Researcher: The target is a glycerophosphodiester phosphodiesterase from an Omnitrophica bacterium: MKHNLLVIGHRGAKGVYPENTLGSIQKAIEAGADMVEIDVHACAGGEIVVMHDDRLERTTDGTGYVSRKSLTYLKGLDAGQGEKVPTLREVLDLIERRIAVNIELKGPGTLGPVLHILGEYVSRHGWTYDQFVVSTFARKHLKRLAKHHPKVRIGALLAYRPWGFIPFARAIRAYSVHLNLRVTSPRLIREAREAQLKVFVWTVNDPIDIDRMRAWGVDGIFTDFPARTS

The starting binder is a nanobody, numbered sequentially along its chain: DVQLQASGGGSVQAGGSLRLSCVASQNIEDFFTMGWYRQVPGSQRERVALIFAKGTIYAGSVEGRFTISRDNAKNSIYLQMNNLKPEDSAVYYCRAANLNIYWGQGTQVTVSS

Computed backbone of the complex, before any changes:
Amino acid sequence: MKHNLLVIGHRGAKGVYPENTLGSIQKAIEAGADMVEIDVHACAGGEIVVMHDDRLERTTDGTGYVSRKSLTYLKGLDAGQGEKVPTLREVLDLIERRIAVNIELKGPGTLGPVLHILGEYVSRHGWTYDQFVVSTFARKHLKRLAKHHPKVRIGALLAYRPWGFIPFARAIRAYSVHLNLRVTSPRLIREAREAQLKVFVWTVNDPIDIDRMRAWGVDGIFTDFPARTS
Amino acid sequence: DVQLQASGGGSVQAGGSLRLSCVASQNIEDFFTMGWYRQVPGSQRERVALIFAKGTIYAGSVEGRFTISRDNAKNSIYLQMNNLKPEDSAVYYCRAANLNIYWGQGTQVTVSS
């Protein structure tokens, strides 16, 4: 019973390897993660790349906005320890259907191309839609996903304002709600469960908090340290 | 709804072998990951071996001695445990996951010196 916690590698295994890289994702798989979470942006040519920030400076040796750079420029960068900025396609090819993938939409121009790529991988590469969760904070994108792409599992992200959030997530028929640890409570978990929503909590790194999330019966956690939960 | 039935545990002297089996009540191709974990009383469960659609992963303490395998036709996974050591003594559990997690009941493995 207490062992039914899904482990979601946050940006791969961000705590032990450069975030949002193929190496970080491989380490999350090796640590026994059930799922990985990645963040995506569209670059200048419209290709979908994997990176959290809209700017390059924090995680790469590049400068400026991801959305203004060509894929060629981005592939020339060091994303930490010799890792490259991956494309979404490269991440899916690395995973080879071994685990589920949560794809967080971070910027403009991501929704359509991401859905096109997922459709291709489902139709031609043996994936199924139930291996993906597409998540965002942006309620406009959540509504568009719900209306136009009913096969795609939707993760609704909550940062810090829980009022009205669960009714909204239910109304768009989200698969899961992704709650900030700081605002997660037994009451909010119970409300989500009564609405038949999976509850994932982010970012849960401290072993004390991991134990507390297990005790509160959440369905999964996003963690920088997937190995701490096995 | 999903049932996993683990079996094949027992007692063996150090250096011996055992083969664990886990039978699922449904098609195991429906899971992304299956594997074996073990637990000694008073400790947390630890991962022993995982099997995916492609590839396997082992804990360092068992690599080279244990082999996980799968038979889709029998809805089963197996753990072949060779050159067993007293520190391998534990309750062994099989696990299956897609976005839901399922555990089998444990099977005791006891390795005497």

Where does it sit?

Modeller: On strands, helices and loops spanning target H3–L6, I29–M35 and E96–A100, with Q131, Y175 and K198 nearby. Structures and effects on binding alike are computed, not measured. Each mutant alters the template, the best binder so far.

Researcher: Binder F32 touches target A100, D130 and Q131; I57 touches target I29 and E30; L99 touches target M35, A100 and Y175. True or false: F32→L, I57→Y and L99→Y strengthen binding.

Modeller: False; predicted binding gets far weaker. No reliable pose emerges, so contacts cannot explain why.

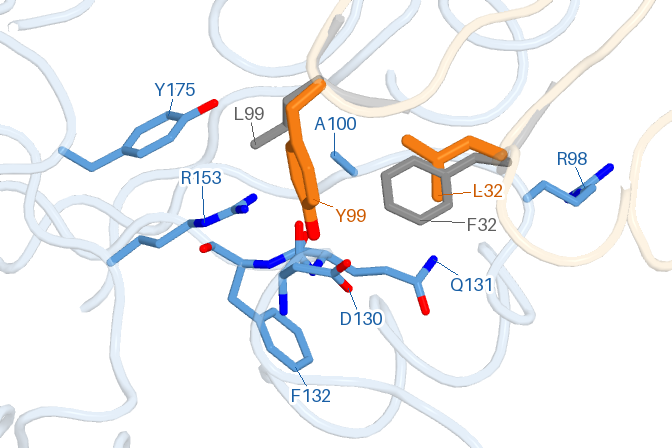
L99→Y and F32→L overlaid on the template's pose near target A100 and Y175, with old side chains gray, new ones orange and target residues blue. Each close-up shows one of several predicted models, with close polar atoms joined by dashes; only those that persist from model to model count as bonds in the text.

Researcher: Binder F52 rests against target I29 and R98. Tell me if F52→Y with L99→Y compromises binding.

Modeller: Yes, severely, in the prediction. Placement is uncertain, but the added hydroxyls may be costly to bury.

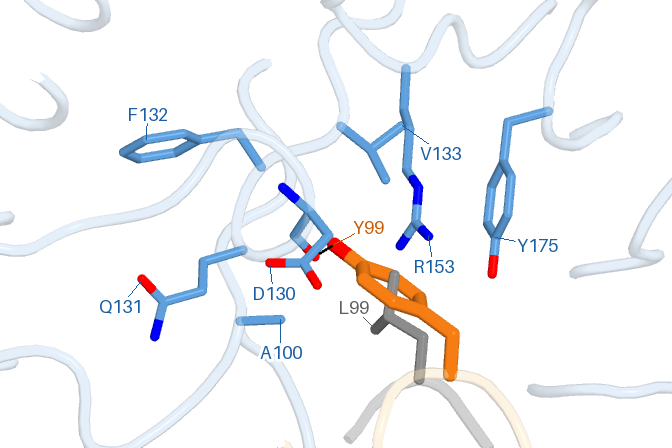
L99→Y near target A100, V133 and Y175.

Researcher: Binder R95 forms a salt bridge with target D34, and I101 lies along target N4, L5 and L6. Classify I57→H, R95→N and I101→Q: enhancing, neutral or detrimental?

Modeller: Strongly detrimental to predicted affinity, with no dependable pose. Losing both a charge pair and a hydrophobic side chain could explain it.

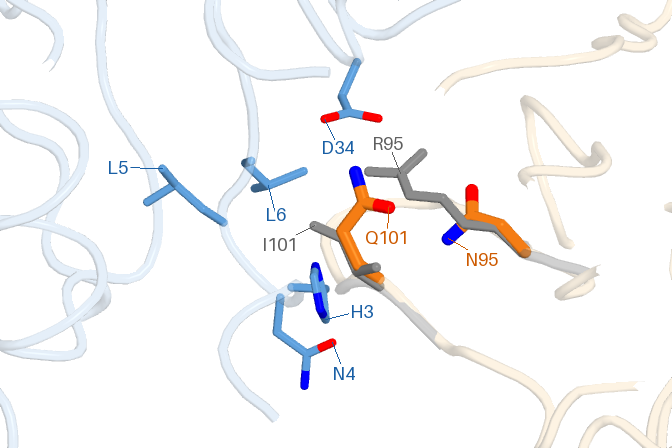
I101→Q and R95→N overlaid on the template's pose near target L6 and D34.

Researcher: Binder K54 pairs with target E96, while binder N98 has no steady partner. Is my colleague right that K54→Y with N98→K binds more poorly?

Modeller: Yes, predicted binding is much poorer. The pose is unresolved, though tyrosine cannot preserve that salt bridge.

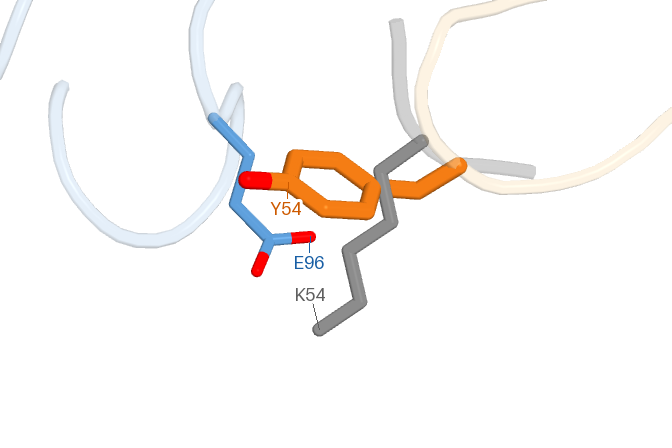
K54→Y beside target E96.

Researcher: Do I57→F, by target E30, and L99→Y, by target Y175, improve binding?

Modeller: No, modelled binding is far worse, without a settled pose. All three mutants containing L99→Y fare badly, suggesting tyrosine fits poorly, though it never appears alone.

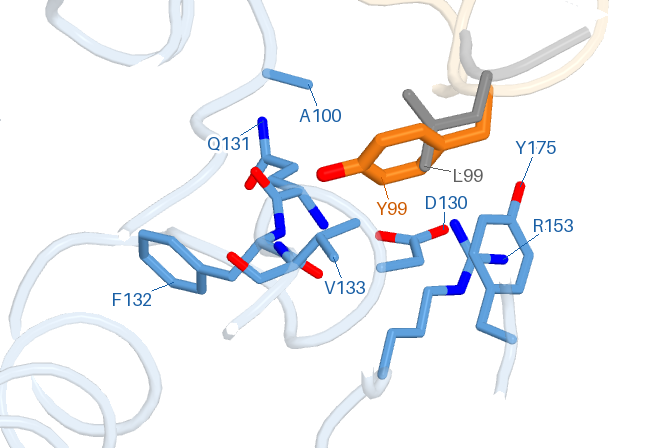
L99→Y among target A100, R153 and Y175.

Researcher: Predict how affinity shifts with F32→Q and R95→M, which replace partners of target A100 and D34.

Modeller: Sharply downward, by prediction. No trustworthy pose results; the lost ring and positive charge are both plausible causes.

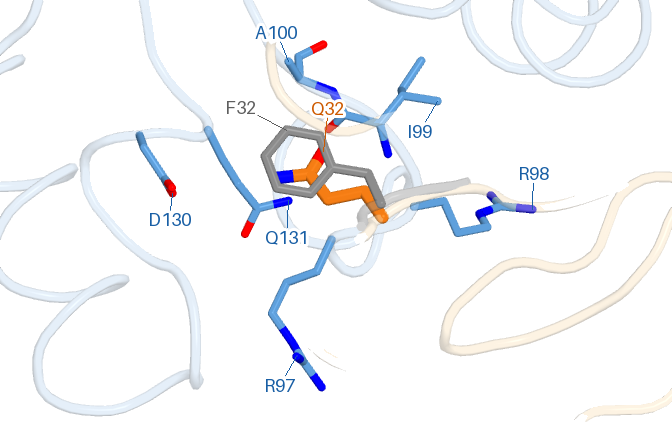
F32→Q overlaid on the template's pose near target A100 and Q131.

Researcher: True or false: F32→W, F52→M and I57→L, at contacts with target Q131, R98 and E30 respectively, strengthen binding.

Modeller: False; computed binding is much weaker. With no convincing pose, the cause is unclear. The starting design remains the template.

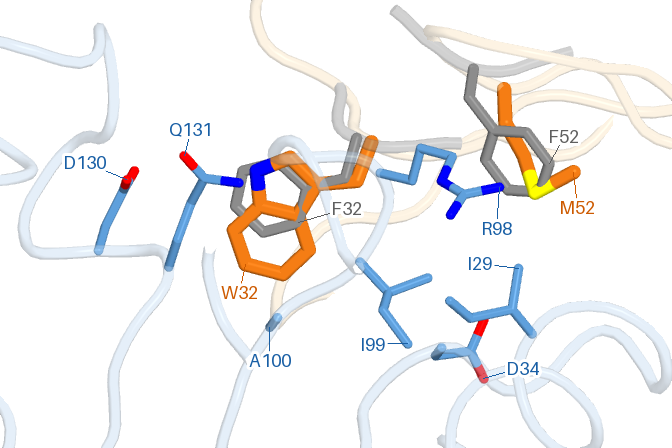
F32→W and F52→M near target I29, R98 and Q131.

Researcher: Tell me if I57→L with L99→M compromises binding, given the existing packing around target I29 and M35.

Modeller: It doesn't; predicted binding strengthens, and this mutant becomes the template. Binder L57 touches only target E30, while M99 keeps target M35 and Y175 and trades A100 for F200. Flexible methionine may suit this hydrophobic patch, although either mutation could contribute.

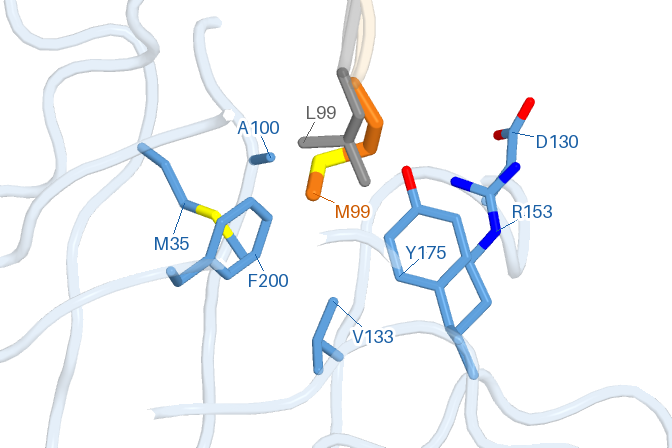
L99→M among target M35, Y175 and F200.

Researcher: Binder F32 now touches target A100 and Q131, and N100 hydrogen-bonds to target K198. Is F32→Y with N100→D enhancing, neutral or detrimental?

Modeller: Highly detrimental in the prediction. Yet binder Y32 adds a hydrogen bond to target D130's backbone, and D100 forms a salt bridge with target K198. These contacts don't explain the loss; stripping water from aspartate might cost more than pairing repays.

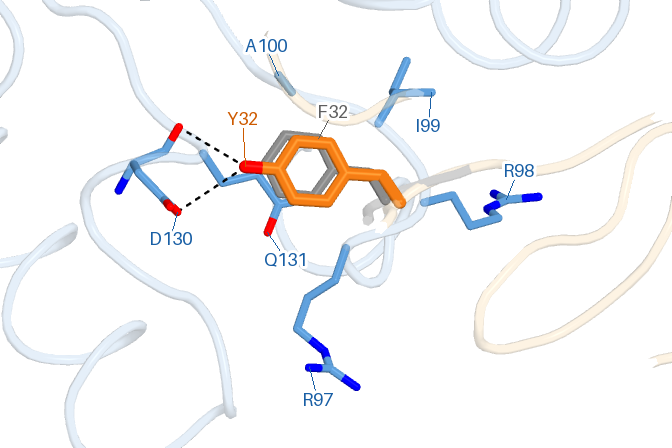
F32→Y beside target A100, D130 and Q131.

Researcher: Binder T33 hydrogen-bonds to target R98's backbone, A97 grazes target D34, and I101 lines target N4–L6. My colleague expects poorer binding from T33→I, A97→V and I101→V. Do you agree?

Modeller: No, predicted binding is stronger, and all three carry forward. Binder I33 and V97 press against target D34, while V101 retains target N4 and L6. Closer packing may outweigh losing the hydrogen bond and M99's contact with target F200.

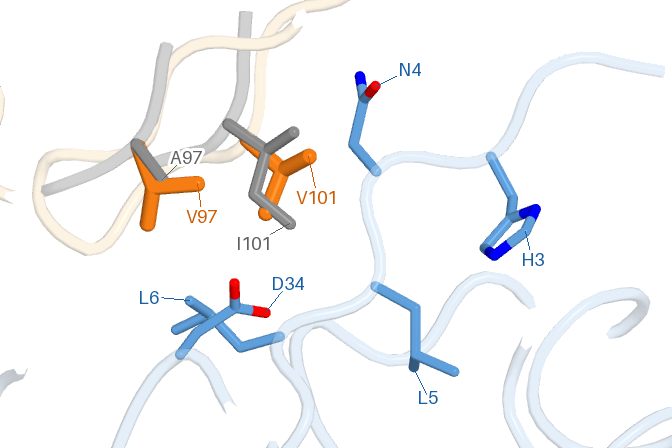
I101→V and A97→V near target N4, L6 and D34.

Researcher: Binder D30 has no steady contact, F32 meets target A100 and Q131, and A53 brushes target R97. Do D30→G, F32→Y and A53→V improve binding?

Modeller: Yes, modelled binding improves, making this the template. Binder Y32 hydrogen-bonds to target D34's backbone and takes over target I99 from binder I33; G30 and V53 gain no contacts. The hydroxyl may help, but F32→Y also appears in the failed N100→D mutant, so its companions probably matter.

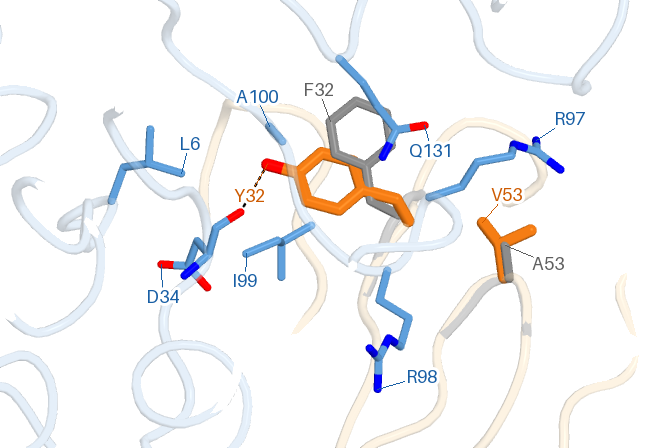
F32→Y and A53→V near target D34, R97 and I99.

Researcher: From those contacts, and with binder L57 against target E30, predict how Y32→T, V53→I and L57→F shift affinity.

Modeller: Downward; predicted affinity drops steeply. Binder I53 settles against target R97, but T32 keeps only target Q131 and F57 scarcely reaches target E30. Binder R47 and W103 each lose a hydrogen bond. Threonine is probably too short to replace tyrosine.

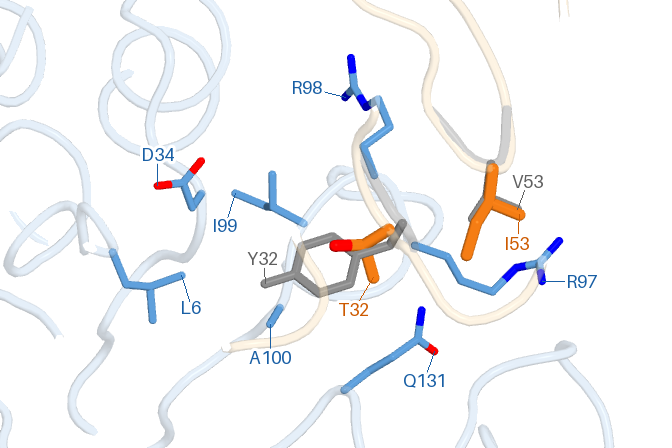
Y32→T and V53→I near target R97 and Q131.

Researcher: Binder Y32 and V97 both engage target D34, and L57 meets target E30. True or false: Y32→K, L57→I and V97→A strengthen binding.

Modeller: False; expected binding is far weaker. Binder I57 regains target I29 and new framework contacts appear, but K32 touches only target Q131 and A97 merely skims target D34. Loosening around that aspartate may be responsible.

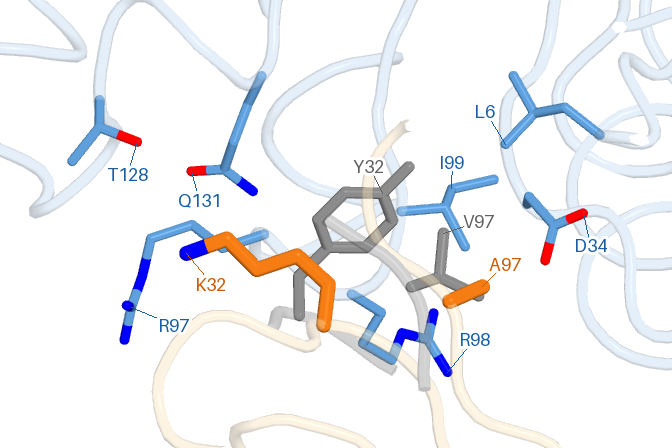
Y32→K and V97→A near target D34 and Q131.

Researcher: Binder R95 pairs with target D34, M99 contacts target L6, M35 and Y175, and N100 bonds to target K198. Tell me if R95→M, M99→I and N100→T compromise binding.

Modeller: Yes, predicted binding suffers badly, leaving no reliable pose. Every mutant replacing R95 fares poorly, which implicates its salt bridge without isolating it.

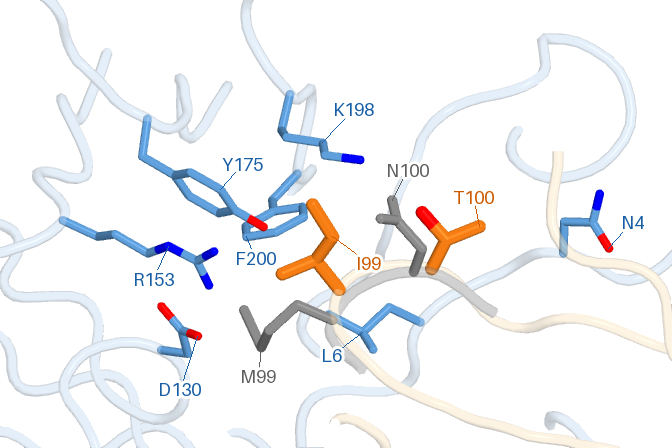
M99→I and N100→T overlaid on the template's pose near target Y175 and K198.

Researcher: Binder Y32 bonds to target D34, L50 grazes target G32, and F52 leans on target R98. How would you classify Y32→R, L50→N and F52→L?

Modeller: Detrimental, though the predicted loss is milder than the others. Binder N50 and L52 preserve those contacts, but R32 loses target D34 and A100, and R47 loses its bond to target A31. Arginine may imitate tyrosine's packing only partly.

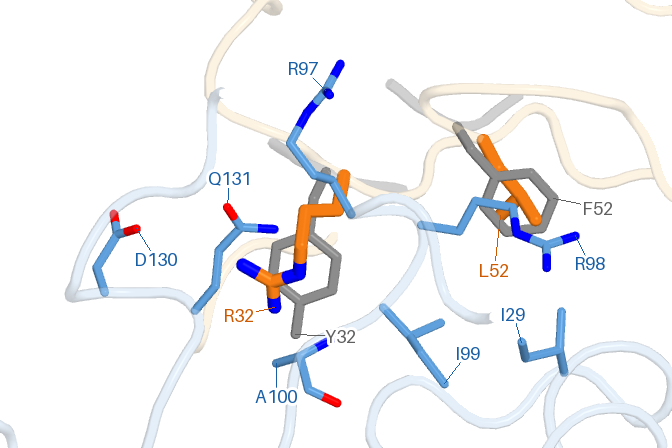
Y32→R and F52→L near target R98, I99 and Q131.

Researcher: Which design is best overall?

Modeller: The template carrying D30→G, F32→Y, T33→I, A53→V, I57→L, A97→V, L99→M and I101→V, predicted to bind far better than the start: DVQLQASGGGSVQAGGSLRLSCVASQNIEGFYIMGWYRQVPGSQRERVALIFVKGTLYAGSVEGRFTISRDNAKNSIYLQMNNLKPEDSAVYYCRAVNMNVYWGQGTQVTVSS

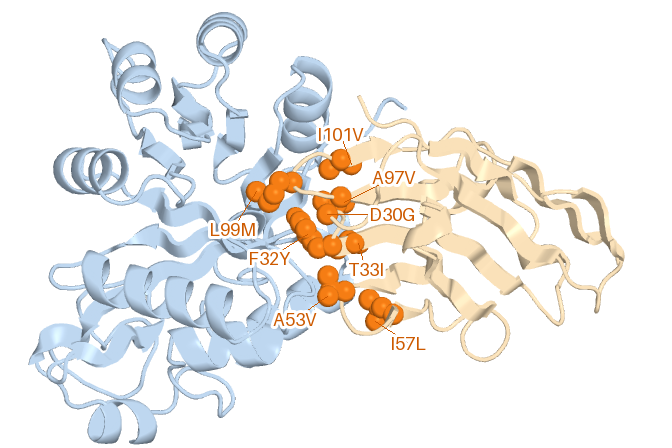
The final complex, with the target pale blue, the binder pale orange and mutated side chains as orange spheres.

Researcher: What does this target want from a binder?

Modeller: The predictions favor surrounding target D34 with a positive charge from binder R95, an aromatic hydrogen-bond donor at Y32, and branched hydrophobic side chains at I33 and V97. They favor flexible, nonpolar M99 against target L6, M35 and Y175, with compact V101 alongside. Around these, binder K54 pairs with target E96, neutral N100 bonds to target K198, F52 and L57 supply packing, and framework R47 and W103 hydrogen-bond to the target backbone.

They disfavor tyrosine at binder position 99, aspartate at 100, nonaromatic residues at 32, and removing the charges at 54 or 95. Because every mutant combines mutations, each preference remains an inference.